Designing a nanobody against a DUF493 protein

The target is a DUF493 domain-containing protein from Deferribacter.

Target sequence: MNINIDEVIEFPTLYTFKIIGINTEIFKNKVILLFQNKKNKNLKFNLSKSNKYLSVTVEVEVINKDELFEIYKKIKNIQGVTYFL

Starting nanobody, numbered sequentially along the chain: EVQLVESGGGLVQAGGSLRLSCAASGSISKYLNLGWYRQAPGKQRVVVASIILFEIINYSNSVKGRFTISRDNAKNTVYLQMNSLKPEDTAVYYCWLNKHLTKEYWGQGTQVTVSS

Predicted starting complex, target first:
Amino acid sequence: MNINIDEVIEFPTLYTFKIIGINTEIFKNKVILLFQNKKNKNLKFNLSKSNKYLSVTVEVEVINKDELFEIYKKIKNIQGVTYFL
Amino acid sequence: EVQLVESGGGLVQAGGSLRLSCAASGSISKYLNLGWYRQAPGKQRVVVASIILFEIINYSNSVKGRFTISRDNAKNTVYLQMNSLKPEDTAVYYCWLNKHLTKEYWGQGTQVTVSS
């Protein structure tokens, strides 16, 4: 079932993703690579208190809802991801 | 602005079930993301379950298979069905929703206590 996100978001828009995963170079590099070709991107990294987890906040311009869902599908498949928002 | 009120918490024995409700003061149909967080005594608030972009359902590993999140836009209500409860599920549970990804709204919380 398709929900009409266009009724809530006007595209193109800056959109913020929050991605949490294990603190490994593999996870970090896969997040960087996912957004490498996106325009108007900004990535911020924060370690959890225990240093076990890496939180990545990504602000990027998203041109339509199809791109938004595509990015979420890719995030879900990143090795080491534990949660995303 | 929306206000959120959680209900359905209480004391339950391990193995039992509870259903939490989160009533919103206005329409939730415009909120892309919504979910439940919990905070155990002396711990940080952590995510339990969420619905992202109206349809992508996420669970923390600790509750996967035991908890079910749902939404009822007609009743402006978010639910969390909690089955097979364990003492480590003891926490204050908070409803949360987000519109346009930058503004968050939180409820005041409902206590869930699971006795062994």
């Amino acid at each position: 079932m398709n929900i009409n996100i266009d009724e809530v978001i006007e595209f193109p828009t800056l959109y913020t993703f929050k991605i949490i995963g294990i603190n490994t170079e593999i996870f970090k590099n896969k997040v960087i690579l996912l957004f490498q070709n996106k325009k108007n991107k900004n990535l911020k990294f924060n370690l959890s208190k225990s240093n076990k987890y890496l939180s990545v906040t990504v602000e990027v311009e998203v041109i339509n809802k199809d791109e938004l869902f595509e990015i979420y599908k890719k995030i879900k498949n990143i090795q080491g991801v534990t949660y995303f928002l | 602005e929306v206000q959120l009120v959680e209900s359905g918490g209480g004391l339950v024995q391990a193995g039992g079930s509870l259903r939490l409700s989160c009533a919103a003061s206005g329409s939730i149909s415009k909120y892309l993301n919504l979910g439940w967080y919990r905070q155990a005594p002396g711990k940080q608030r952590v995510v339990v379950a969420s619905i992202i972009l109206f349809e992508i359902i996420n669970y923390s590993n600790s509750v996967k298979g035991r908890f079910t999140i749902s939404r009822d836009n007609a009743k402006n209500t978010v639910y969390l069905q909690m089955n097979s409860l364990k003492p480590e599920d003891t926490a204050v549970y908070y409803c949360w929703l987000n519109k346009h990804l930058t503004k968050e709204y939180w409820g005041q919380g409902t206590q869930v206590t699971v006795s062994s």

Every structure here is predicted, and every binding outcome is computed from those structures rather than measured.

1. Q: Are F54G, N58S and N98K likely to reinforce the starting binder's interaction with the target? A: Yes, it is likely reinforced, and this mutant becomes the best design so far. In CDR2, Gly54 gives up phenylalanine's packing against target Ile3, Ile5 and Val8, while Ser58 preserves a hydrogen bond to the backbone of target Phe84. In CDR3, position 98 still has no steady contact, but His100 gains a hydrogen bond to target Thr13. No single replacement can be credited.

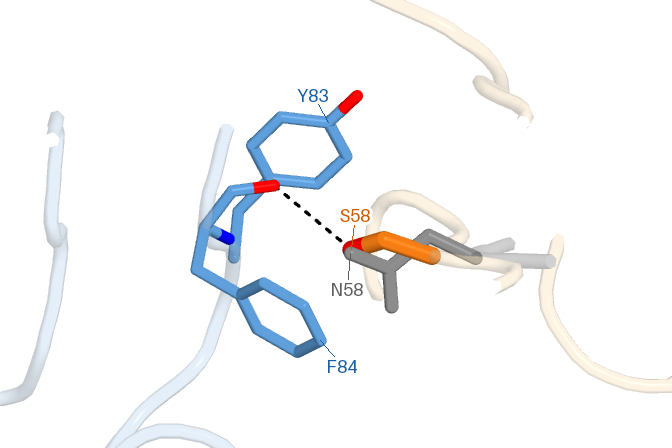
N58S, with the old side chain gray, the new one orange, and target Tyr83 and Phe84 blue. Throughout, dashed lines are the polar contacts of just the one model drawn; only those that persist from model to model count as bonds in the text.

2. Q: Does adding L53Q, G54R and I57F to the best design so far enhance predicted binding? A: No, it greatly reduces it, and the mutant is dropped. No reliable complex emerges, so the new contacts are unknown. Binder Leu53 normally nestles against the target's helical Ile5, Leu68, Phe69 and Tyr72, a hydrophobic patch that may suit polar glutamine poorly.

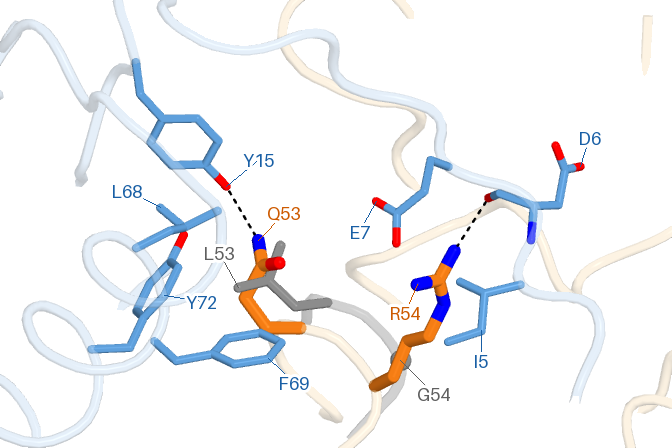
L53Q and G54R, with target residues including Ile5, Leu68, Phe69 and Tyr72.

3. Q: Hypothetically, would Y31S, S58W and H100L make binding worse or better? A: Worse, the prediction says. Binder Trp58 reaches target Thr82 but loses the bond to target Phe84, and binder Ser50 loses its hydrogen bond to target Tyr83. Leu100 abandons histidine's contacts with target Ile9, Thr13 and Tyr15, while position 31 stays peripheral. Any of these losses could contribute.

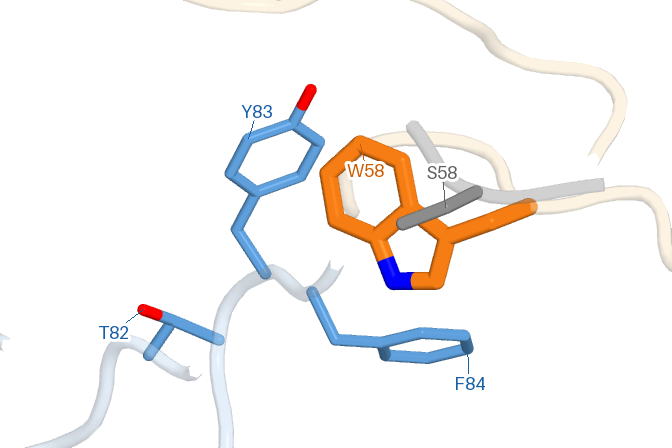
S58W beside target Thr82, Tyr83 and Phe84.

4. Q: Should we expect L101F to boost binding? A: No, expect a decline. This CDR3 leucine only grazes target Thr13 and Leu14, and phenylalanine grazes Thr13 alone. The binder's neighbouring His100 loses its hydrogen bond to target Thr13, suggesting that the ring unsettles the loop.

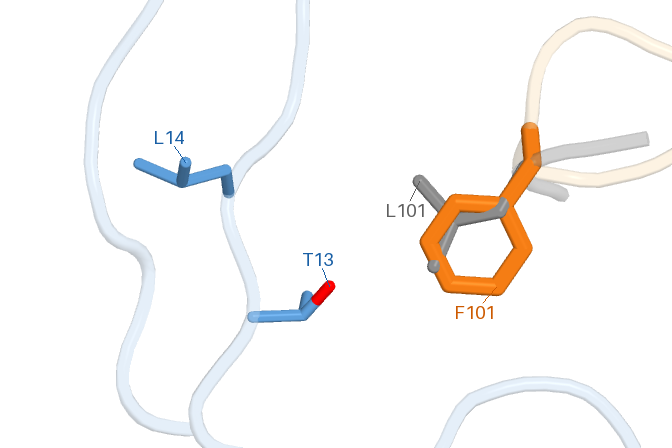
L101F beside target Thr13 and Leu14.

5. Q: Do N33Q, L53Y and I57N strengthen or weaken the modelled complex? A: They weaken it sharply, leaving no trustworthy arrangement to inspect. Binder Asn33 and Ile57 make little or no contact beforehand, so crowding by tyrosine at Leu53's hydrophobic site is a plausible but unproven cause.

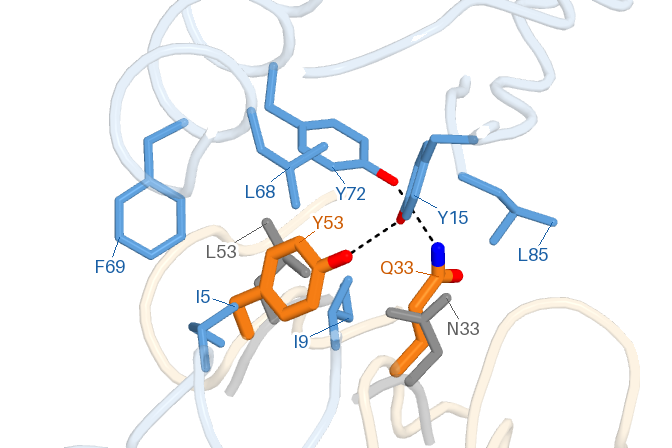
L53Y and N33Q, with target residues including Ile5, Tyr15, Phe69 and Tyr72.

6. Q: Is the interaction likely to be reinforced by N33L, I52V and L101W? A: No, it is likely undermined. In CDR2, Ile52 rests against target Tyr72, Phe84 and Leu85, whereas the shorter valine reaches only Tyr72. Binder Ile56 also loses target Phe69, and Leu33 and Trp101 offer little in return. Thinner hydrophobic packing may be responsible.

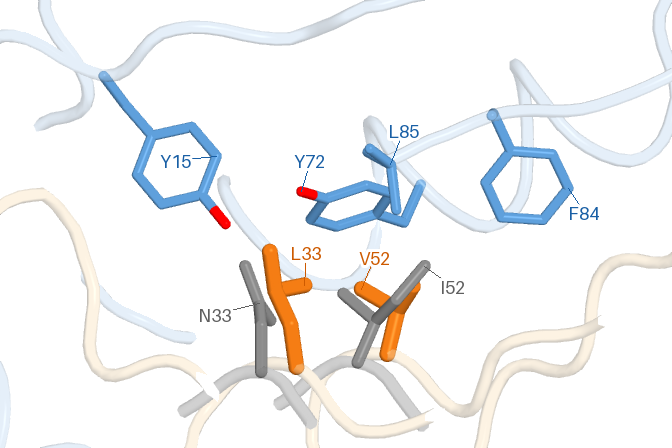
I52V and N33L, with target Tyr15, Tyr72, Phe84 and Leu85.

7. Q: Does the mutant with I52W and S58Y enhance predicted binding? A: No, it reduces it severely. Both binder positions ordinarily touch target Phe84, so two large rings may overfill that space. The mutant cannot be placed with confidence, leaving this idea unchecked.

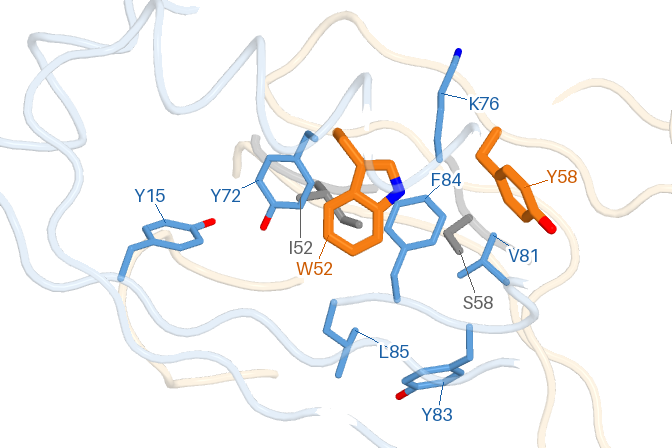
I52W and S58Y, with target residues including Tyr72, Tyr83, Phe84 and Leu85.

8. Q: Would I56V make this binder worse or better in the prediction? A: Worse. Ile56, in CDR2, spans the rings of target Phe69, Tyr72 and Phe84. Valine, one carbon smaller, loses Tyr72 here, so isoleucine probably fills this aromatic cluster more fully.

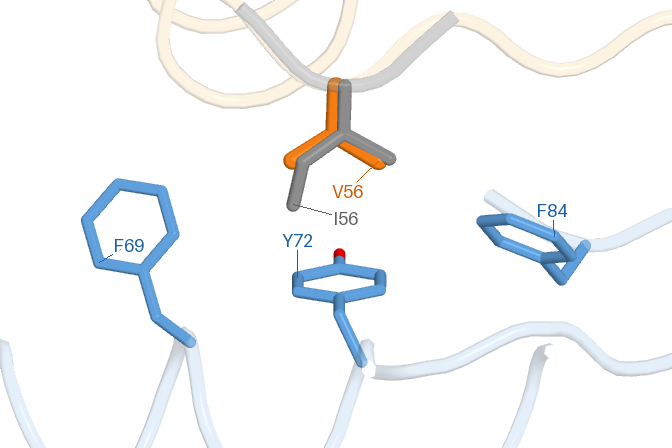
I56V among target Phe69, Tyr72 and Phe84.

9. Q: Should we expect S29T to boost binding? A: Yes, a boost is likely, and this mutant becomes the best design so far. Ser29, in CDR1, merely brushes target Ile3, while threonine packs against it, presumably helped by its extra methyl group. Binder Leu32 also gains contact with target Tyr15.

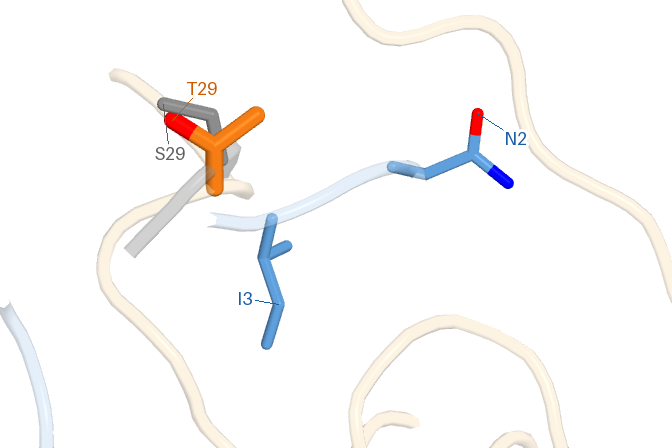
S29T beside target Asn2 and Ile3.

10. Q: Do E55M and S58F strengthen or weaken the modelled complex? A: They weaken it greatly. Binder Met55 lies against target Phe69 just as glutamate does. Phe58 adds contact with target Thr82, but the bond to target Phe84 disappears, as does binder Ser50's bond to target Tyr83. New hydrogen bonds from framework Tyr37 and Arg71 apparently cannot compensate.

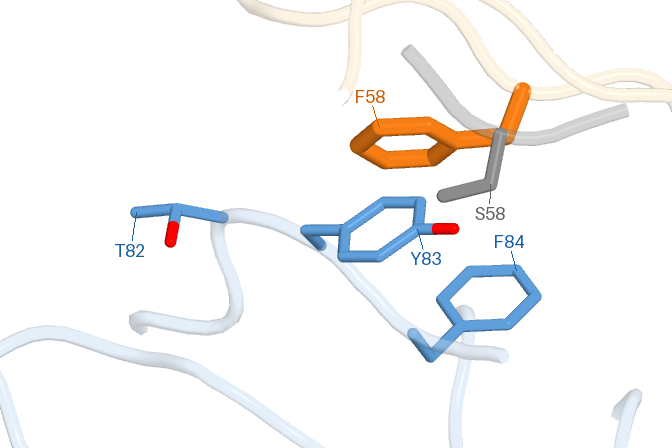
S58F beside target Thr82, Tyr83 and Phe84.

11. Q: Are L32V and T102G likely to reinforce the interaction? A: Yes, it is likely reinforced, and both join the best design so far. Val32, in CDR1, retains target Val8 and Ile9 but lets go of Tyr15, while CDR3 position 102 has no lasting contact before or after. The contacts do not explain the gain.

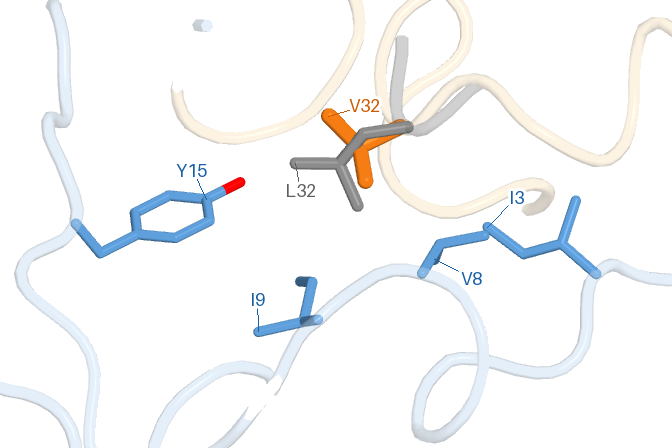
L32V with target Ile3, Val8, Ile9 and Tyr15.

12. Q: Does the mutant with S58P and Y59A enhance predicted binding? A: No, it reduces it steeply. Binder Pro58 and Ala59 only skim target Tyr83, and the bond to target Phe84 is gone. Packing against target Ile3 and Phe69 also suffers, despite new contacts elsewhere. Proline, rigid and lacking a backbone NH, may distort this stretch, though losing binder Tyr59 could matter too.

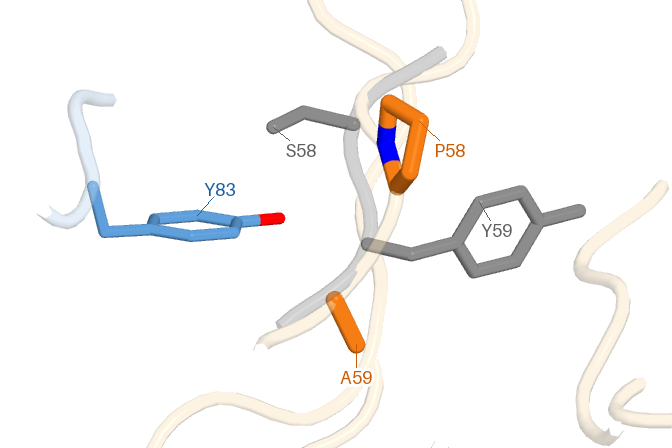
S58P and Y59A near target Tyr83, with the old binder laid onto the new pose.

13. Q: Hypothetically, would E55Q and S58A make binding worse or better? A: Neither, by prediction, and they are not kept. Binder Gln55 still meets target Phe69, suggesting that the charge is dispensable. Ala58 stays against target Tyr83 and Phe84 without serine's hydrogen bond, while binder Ser50 gains a backbone bond to target Tyr83. Small size may matter more at 58 than the bond.

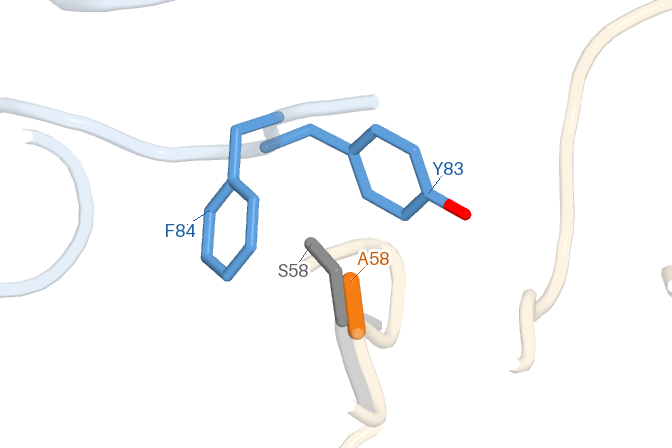
S58A beside target Tyr83 and Phe84.

14. Q: Should we expect G54T to boost binding? A: No, expect a large decline. Threonine packs against target Ile3, which glycine hardly reaches, but framework Lys64, Arg71 and Asn73 lose hydrogen bonds to target Thr82, Asn2 and Met1, respectively. Glycine may permit a CDR2 shape that seats the whole binder better.

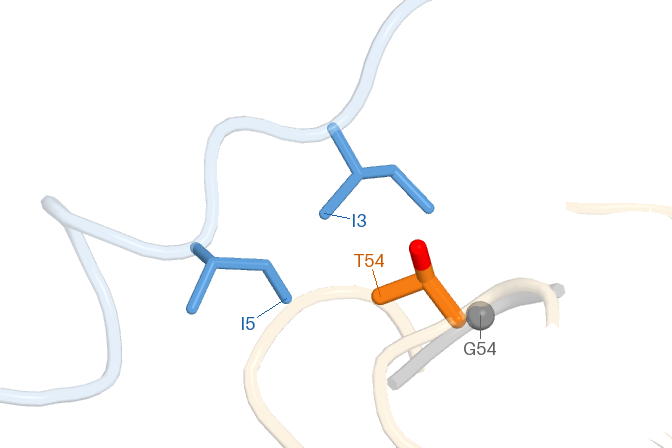
G54T beside target Ile3 and Ile5.

15. Q: Does Y31F strengthen or weaken the modelled complex? A: It does neither, so binder Tyr31 stays. Either ring at this CDR1 position scarcely meets target Ile3, and the hydroxyl seems to contribute little.

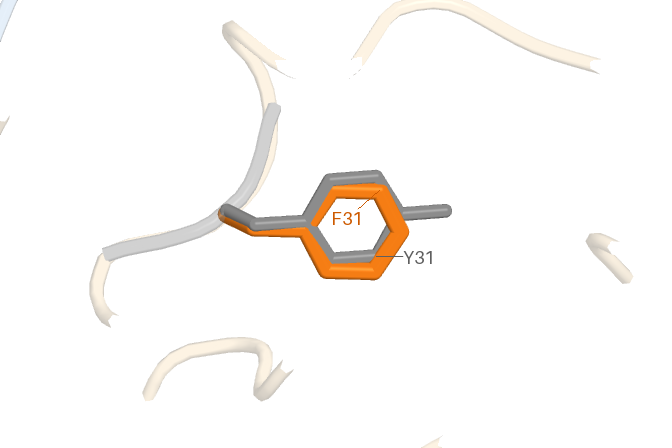
Y31F, with no target residue close enough to be drawn.

16. Q: Is the interaction likely to be reinforced by I52Y and I56V? A: No, it is likely undermined badly. Both positions keep their packing partners, and Tyr52 adds a hydrogen bond to the backbone of target Phe84. Yet binder Ser50 loses its bond to target Tyr83, Ser58 its packing there, and Lys64 its bond to target Thr82. The ring may displace these neighbours, although I56V is already unfavourable alone.

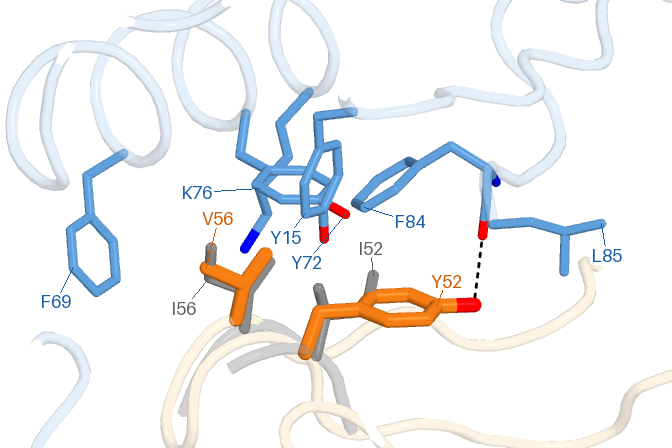
I52Y and I56V, with target residues including Phe69, Tyr72, Phe84 and Leu85.

17. Q: Does the mutant with I52R, G54N and S58M enhance predicted binding? A: No, it reduces it greatly. Binder Arg52 brings charge into a hydrophobic site and trades packing against target Phe84 for a bond to its backbone, which Met58 no longer makes. Asn54 meets target Ile3, but framework Lys64 and Arg71 lose their bonds, as with Thr54. All three replacements could contribute.

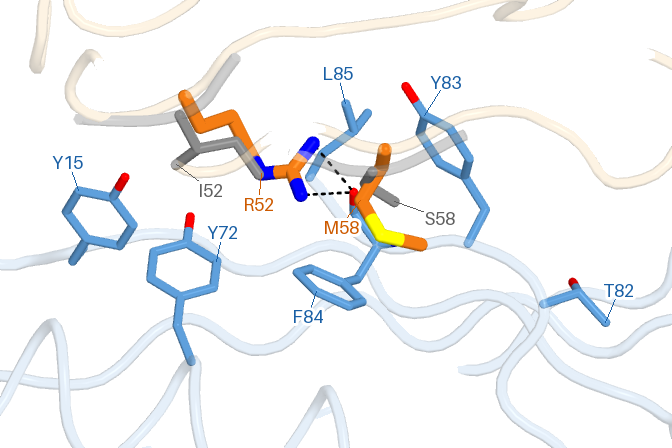
I52R and S58M, with target residues including Tyr72, Tyr83, Phe84 and Leu85.

18. Q: Would S58Y alone make predicted binding worse or better? A: Worse. Tyrosine hydrogen-bonds to the target backbone at Thr82 instead of Phe84. Binder Ser50 loses its bond to target Tyr83, and framework Asn61 and Lys64 lose their hold on target Thr82. The ring probably disrupts the close fit along this strand.

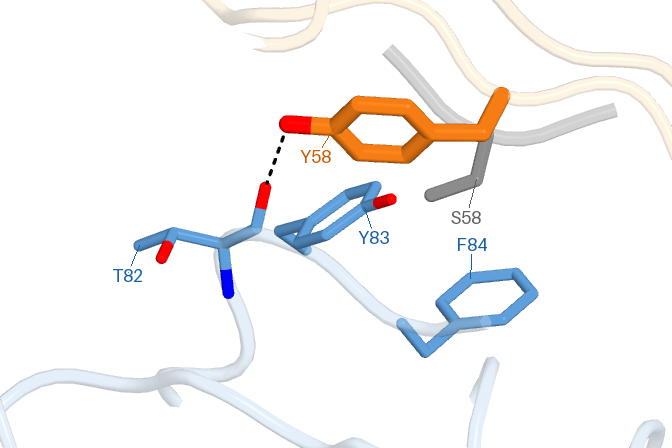
S58Y beside target Thr82, Tyr83 and Phe84.

The best design overall is mutant 11, carrying S29T, L32V, F54G, N58S, N98K and T102G. Its interface is confidently modelled, and it is predicted to bind far better than the start.

Final sequence: EVQLVESGGGLVQAGGSLRLSCAASGSITKYVNLGWYRQAPGKQRVVVASIILGEIISYSNSVKGRFTISRDNAKNTVYLQMNSLKPEDTAVYYCWLKKHLGKEYWGQGTQVTVSS

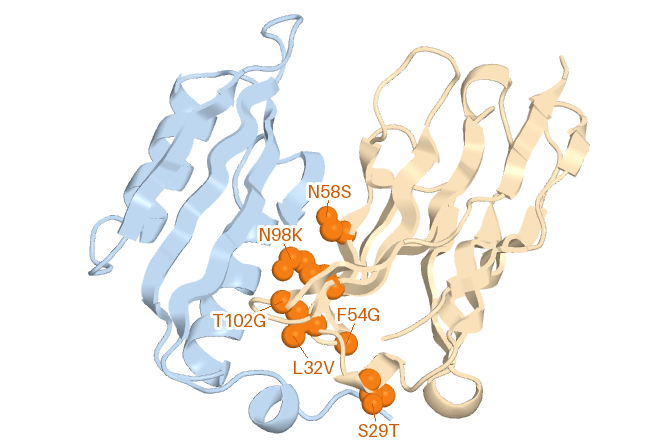
The final complex, with the target pale blue, the binder pale orange and the changed side chains as orange spheres.

What does this target want from a binder? The predictions favour an aliphatic CDR2 core of Ile52, Leu53 and Ile56, covering the target's hydrophobic surface around Phe69, Tyr72 and Phe84. They favour glycine at 54 and a small serine or alanine at 58, with Ser50 hydrogen-bonding to target Tyr83. Around that core, the binder's compact Thr29 and Val32 meet target Ile3, Val8 and Ile9, while His100, Lys64, Arg71 and Asn73 supply hydrogen bonds. Positions 31 and 55 appear to tolerate conservative replacements.

The predictions argue against shortening Ile56, or placing threonine at 54 or an aromatic ring at 58 or 101. Mutants that replace Ile52 or Leu53, or put proline or methionine at 58, also fare poorly, though always with other changes present. A new local contact seems a poor bargain when it costs established hydrogen bonds elsewhere.